Designing a minibinder for a peptidylprolyl isomerase

Target, a peptidylprolyl isomerase: MRLSSVSAAITLLLASVSALDKPLDIHIEHSTECSRKSARGDKVEVHYRGTLAADGSEFDASYNRGTPLSFHVGKGQVIKGWDEGLLDMCPGDKRRLTIQPEWGYGAKGMGPIPANSVLVFETELVGIAGVKRDEL

Starting binder: QLIFPINWGSFTPEELLKMIKENGLDVELYIKALKIFAENEVESGGDPEDIKELYKYYKELKELYKKQ

Backbone model:
Amino acid sequence: MRLSSVSAAITLLLASVSALDKPLDIHIEHSTECSRKSARGDKVEVHYRGTLAADGSEFDASYNRGTPLSFHVGKGQVIKGWDEGLLDMCPGDKRRLTIQPEWGYGAKGMGPIPANSVLVFETELVGIAGVKRDEL
Amino acid sequence: QLIFPINWGSFTPEELLKMIKENGLDVELYIKALKIFAENEVESGGDPEDIKELYKYYKELKELYKKQ
Repeated sequence: MRLSSVSAAITLLLASVSALDKPLDIHIEHSTECSRKSARGDKVEVHYRGTLAADGSEFDASYNRGTPLSFHVGKGQVIKGWDEGLLDMCPGDKRRLTIQPEWGYGAKGMGPIPANSVLVFETELVGIAGVKRDEL
Repeated sequence: QLIFPINWGSFTPEELLKMIKENGLDVELYIKALKIFAENEVESGGDPEDIKELYKYYKELKELYKKQ
């Protein structure tokens, strides 16, 4: 199969438009430099505060428990908006994730989260398992 | 009623219980949230086979928790 310059350009443009339609908005609040950023499969520790976009009400916060949430990012252990939104972070980085229902809890919701909820997460990458701070 | 961003469907009941407990999360609240989710699927006319699997999962998780 031959890829021409015109065909490749058209494919890239369409892919870019499709990527812009993703149900995830990432706002970088704090960014640092490090030699090792979070990647799919990493066991990460994340502090967060989750609110409903509709009224600003808080539905969860790791800060209230005093410990970050620990999980393997990019492996489907968390909602899709987190699996995609917490990649390429240095420990100490902070991001606000605005997640449409499609990458959150969908049209059905979950417990106190209503159907079709847009979610806002203030997140902080606390650490990556096996990665020391002085390797940053 | 706290809901954390965990995707319950990617875990067996045993794995989910372990992850919730390791993170110091309230297992009873999560079990309650899954029950409510299953009830909402019934009310909205969801796929009967998906609802059956959801209730099976819920019951297994609840039984494992009782044995702790």

All structures and effects on binding described here were computed, not measured.

1. The candidate with binder replacements I3V, F37H and K56D registered a rise in predicted affinity and became the working design. In the binder's opening loop, I3 had grazed target D60, whereas V3 rested on target L69. In helix 2, H37 kept the old contact with target M110 but lost target K108. Position 56 made no steady contact either way. No single replacement could be credited.

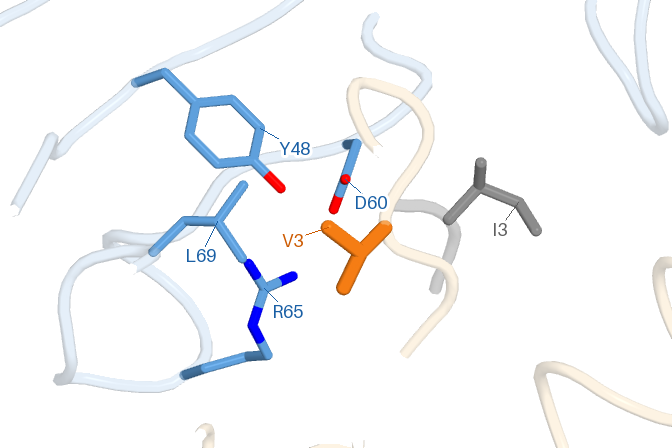
I3V near target Y48, D60, R65 and L69, with the old binder laid onto the new pose, the old side chain gray, the new orange and target residues blue. Throughout, dashed lines are the polar contacts of just the one model drawn; only those that persist from model to model count as bonds in the text.

2. Introduced into the working design, Q1R, P5V and N23G produced a large predicted loss in binding, with no reliable pose. Q1 had touched target R65, and N23 had hydrogen-bonded to the target's S70 backbone. P5 had nestled among target Y48, L69, W82 and F121, bonding backbone to backbone with target I79. Losing proline's compact ring from this largely aromatic pocket was a plausible cause.

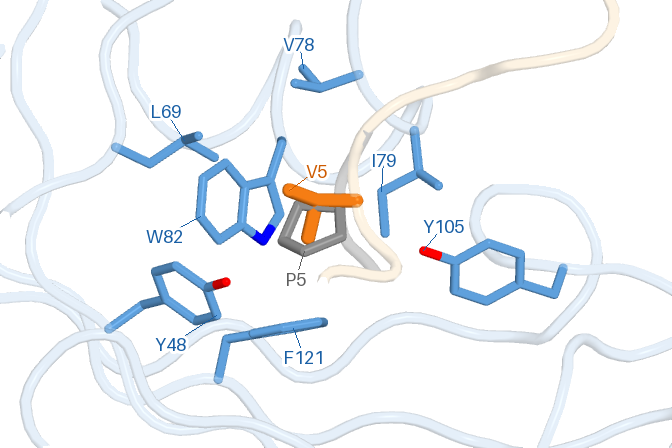
P5V among target Y48, L69, I79, W82 and F121.

3. For binding, V3I with N23H was predicted to be detrimental, and the pose was uncertain. V3I merely restored the starting residue. Histidine replaced a helix 1 amide that had lain against target L69 and S70, and its ring may have suited that spot less well.

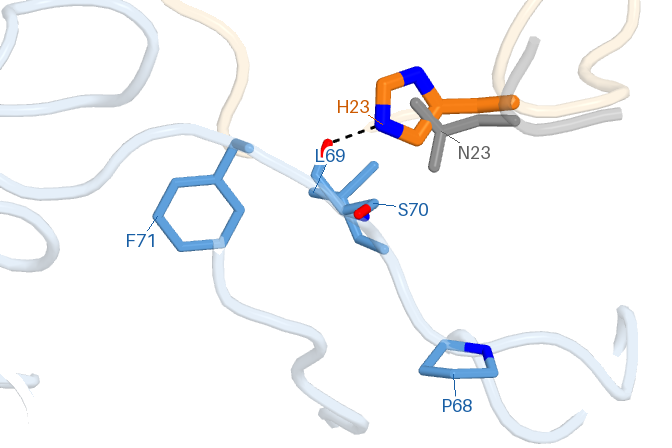
N23H beside target P68, L69, S70 and F71.

4. The candidate with L2K, I6V and N23Y fell sharply in predicted affinity and gave no dependable pose. L2 and I6 had only skimmed the target, so suspicion fell on bulky tyrosine replacing the hydrogen-bonding N23, though it was not tested alone.

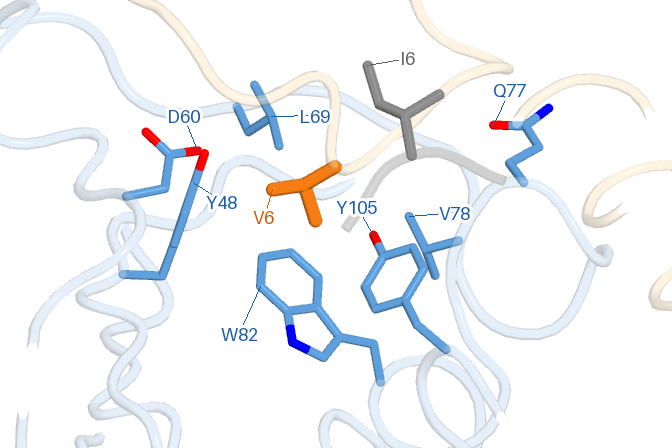
I6V near target L69, Q77, V78 and Y105.

5. Introducing V3K, P5L and F11W produced a large predicted loss, again without a trustworthy pose. V3 had leaned on target L69, and F11 on target Q77. Leucine at position 5 remained hydrophobic but lacked proline's backbone constraint, hinting that this pocket needed a particular shape.

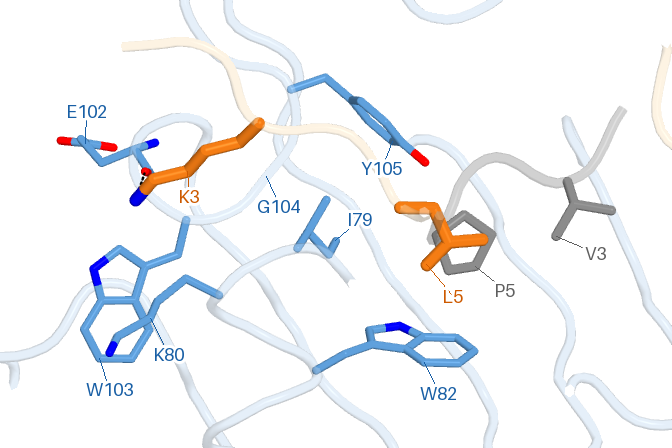
P5L and V3K with target I79, K80, W82 and Y105.

6. F4P with M19F was predicted to be beneficial, and both were carried forward. F4 had touched a broad patch including target F59, M110 and I113, and its backbone had bonded to target D60 and Y105. P4 retained only the Y105 bond. In helix 1, F19 met target F71, as methionine had. Proline may have stiffened the loop, or the aromatic pairing may have helped.

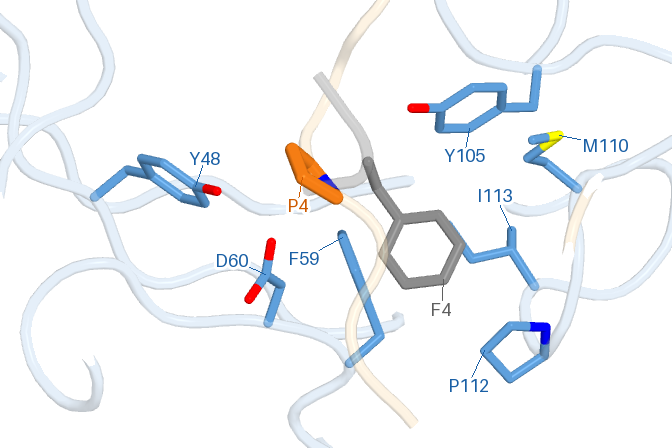
F4P near target F59, D60, Y105, M110 and I113.

7. The candidate with G24N, E41L and G46F rose in predicted affinity and became the working design. Position 24 stayed clear of the target. L41, like the glutamate before it, lay against target K108, while F46, in the loop after helix 2, added contacts with target A107 and K108. Lysine's long hydrocarbon stem can support such nonpolar packing, which may explain the gain.

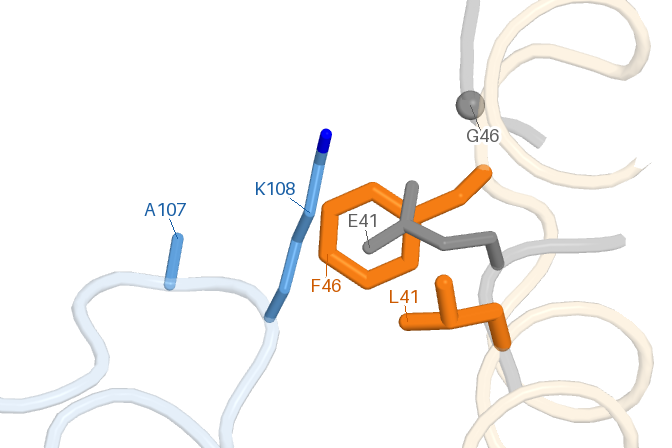
E41L and G46F beside target A107 and K108.

8. Added to the working design, Q1M, A33Y and L41F produced a predicted loss in binding. M1 and Y33 made firmer contacts than their predecessors, both reaching target P112, and F41 stayed on target K108. However, F46 left target A107, and the salt bridge from binder D50 to target K108 disappeared. The larger rings may have disturbed this neighborhood.

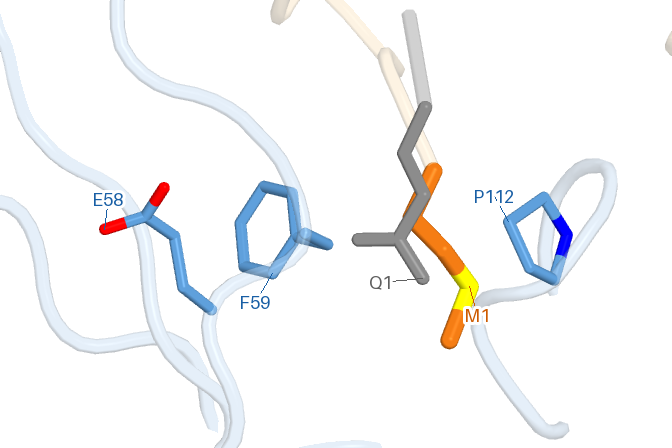
Q1M near target E58, F59 and P112.

9. For binding, A33L with D50E was predicted to be strongly beneficial, and both joined the working design. In helix 2, alanine had hardly reached target M110, whereas leucine packed against it. In helix 3, E50 preserved the salt bridge to target K108. Better hydrophobic fit or glutamate's longer reach may have outweighed the losses: binder Y30 and L34 left target M110, and I6 lost its backbone bond to target Y105.

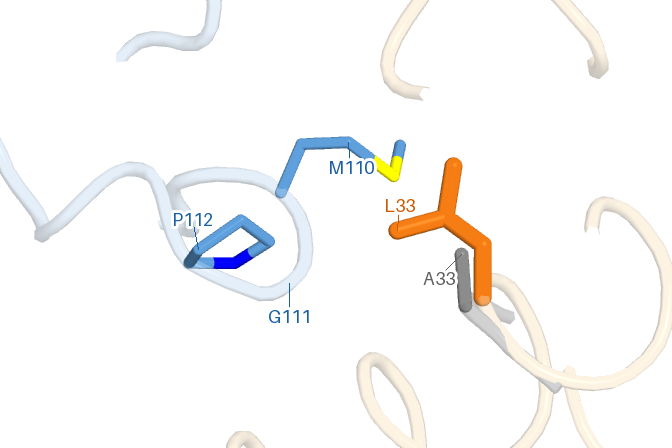
A33L beside target M110, G111 and P112.

10. The candidate with L29K and K67A stayed level in predicted affinity and was not kept. Neither position, in helices 2 and 3 respectively, held a steady target contact before or after.

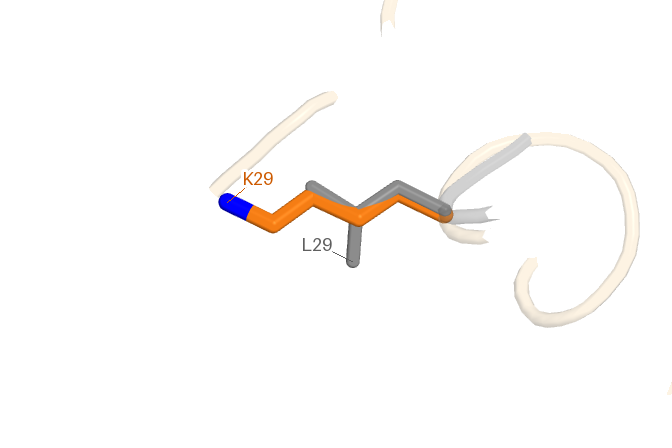
L29K, with no target residue close enough to draw.

11. Introducing L2P, S10G and I20L produced essentially no predicted change in binding. Position 2 moved from target R65 to D60, and G10 lost serine's hydrogen bond to the target's G76 backbone. Position 20 remained out of contact. V3 traded its backbone bond with target D60 for one with F59, and I6 regained its bond to target Y105, perhaps compensating.

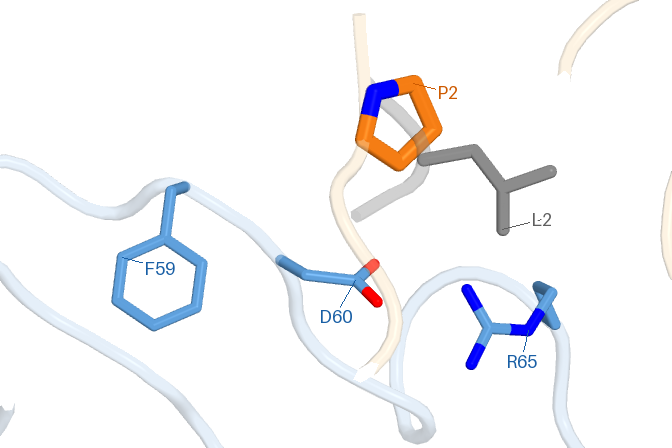
L2P near target F59, D60 and R65.

12. L25I with I36L was predicted to be neutral. In the loop after helix 1, I25 kept leucine's contact with target R65, while L36 sat closer against target G111 than isoleucine had. These similar hydrophobic side chains seemed interchangeable here.

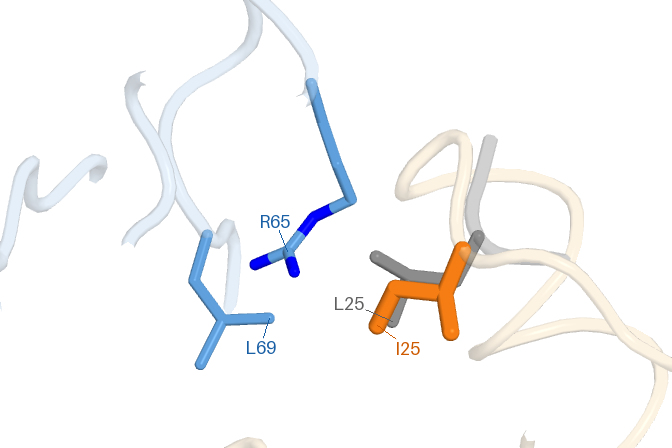
L25I beside target R65 and L69.

13. The candidate with L2P and L29K was flat in predicted affinity. P2 again settled on target D60 instead of R65, V3 switched its backbone bond to target F59, and K29 made no steady contact. The binder's tip apparently had comparable ways to lie.

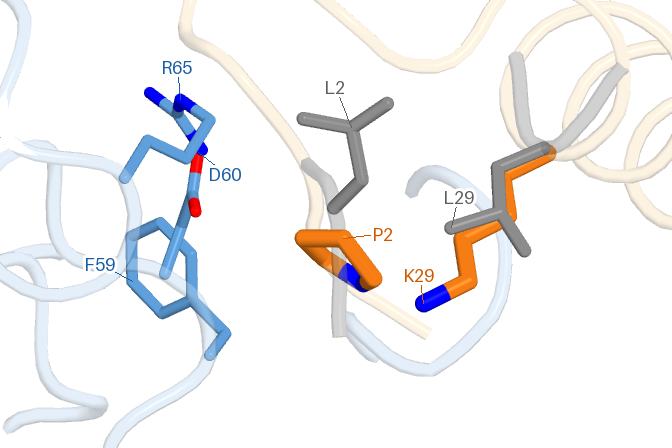
L2P and L29K, with target F59, D60 and R65.

14. Introduced into the working design, P4M, W8I and S10L produced a large predicted loss. M4 recovered much of the patch once covered by F4, but I8 lost tryptophan's contact with target M110, and L10 touched target G76 without serine's hydrogen bond. Since glycine had given up that bond without apparent cost, leucine's bulk or the loss of P4 or W8 seemed likelier causes.

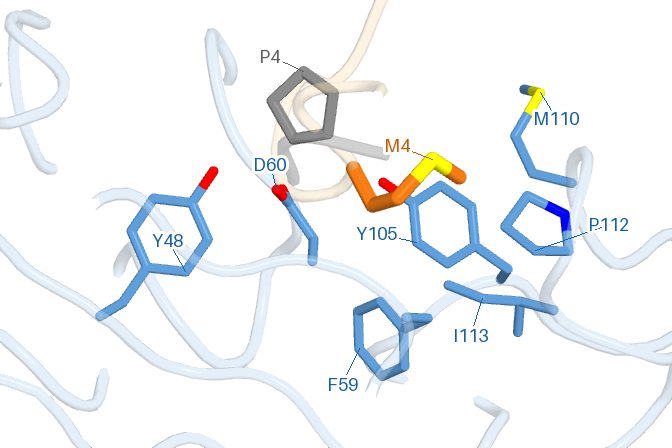
P4M near target F59, D60, Y105, M110 and I113.

15. For binding, S10G, L25I and I36L together were predicted to be neutral. I25 and L36 lay against target R65 and G111 respectively, while G10 only brushed target G76. Serine's hydrogen bond again appeared dispensable.

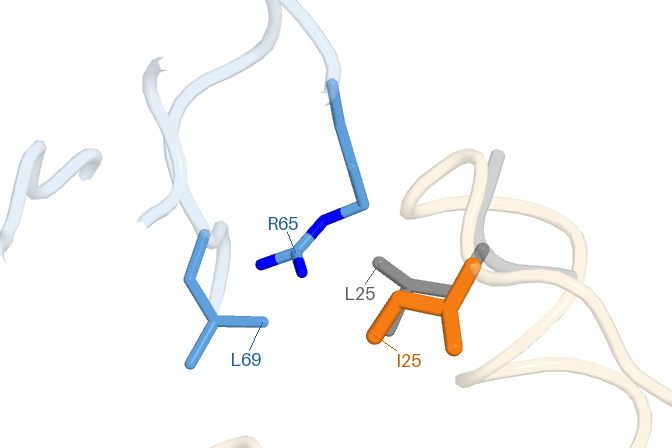
L25I next to target R65 and L69.

16. The candidate with L2K, S10L and F11I dropped steeply in predicted affinity. K2 left target R65, possibly through repulsion between like charges. Neither L10 nor I11 held on to the target, so their predecessors' contacts with target G76 and Q77 vanished. New backbone bonds from V3 and I6 evidently did not make up the difference.

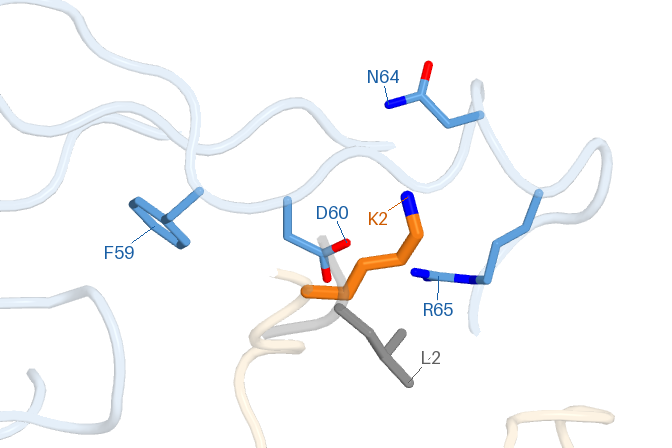
L2K near target F59, D60, N64 and R65.

17. Introducing L2P and L25I produced no net predicted change. I25 stayed on target R65, P2 shifted to target D60, and V3 bonded to the target's F59 backbone, repeating the earlier, apparently even exchange.

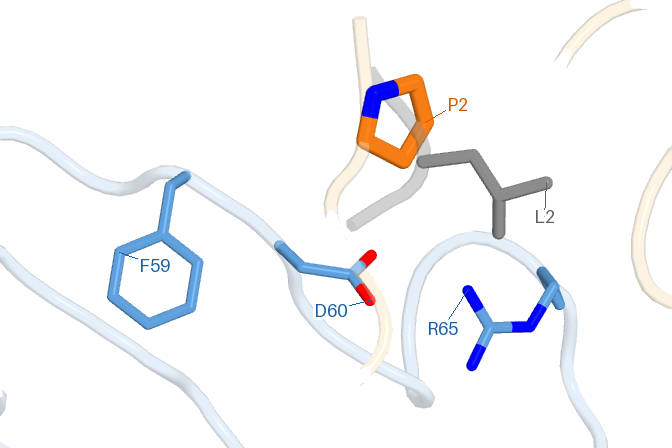
L2P beside target F59, D60 and R65.

18. L2Y, F11K and N23Q were together predicted to be detrimental. Y2 kept target R65 and added a backbone bond to target F59. K11 touched target Q77 and bonded to its backbone, and Q23 reproduced asparagine's contacts. Binder F19 lost target L69, but otherwise the contacts offered little explanation.

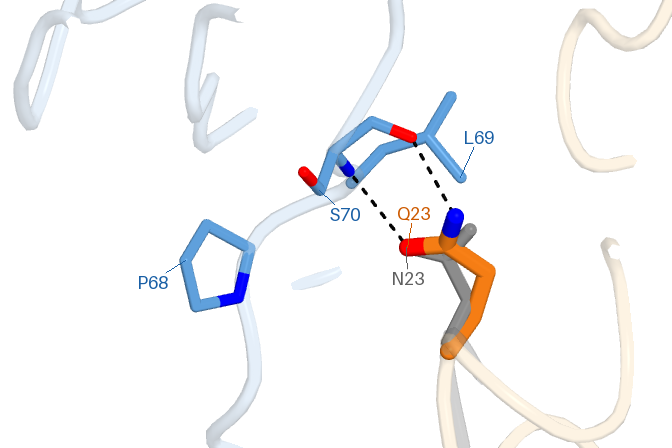
N23Q beside target P68, L69 and S70.

The best design was candidate 9, carrying I3V, F4P, M19F, G24N, A33L, F37H, E41L, G46F, D50E and K56D. Its modelled interface was confident, and it was predicted to bind far better than the starting binder.

Final binder: QLVPPINWGSFTPEELLKFIKENNLDVELYIKLLKIHAENLVESGFDPEEIKELYDYYKELKELYKKQ

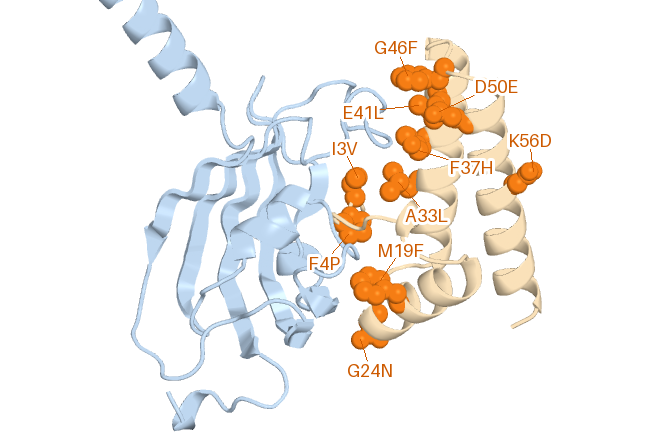
The final complex, with the target pale blue, the binder pale orange and side chains differing from the start as orange spheres.

Overall, the predictions favored a loop placing P5 in the pocket of target Y48, L69, I79, W82 and F121, supported by P4 bonding to target Y105 and N7 to target G76 and Q77. They favored aromatic W8, F11 and F19 against target M110, Q77 and F71 respectively, and the short amide of N23 at target S70. On the helical body, they favored leucine at 33 against target M110, and nonpolar L41 and F46 with acidic E50 around target K108. Proline at 2, glycine at 10 and isomer swaps at 25 and 36 were tolerated.

Because replacements always came in groups, the warnings remained inferences. The predictions disfavored candidates that replaced P5, W8, F11 or N23, put lysine at 2 or leucine at 10, or added aromatic rings at 33 and 41.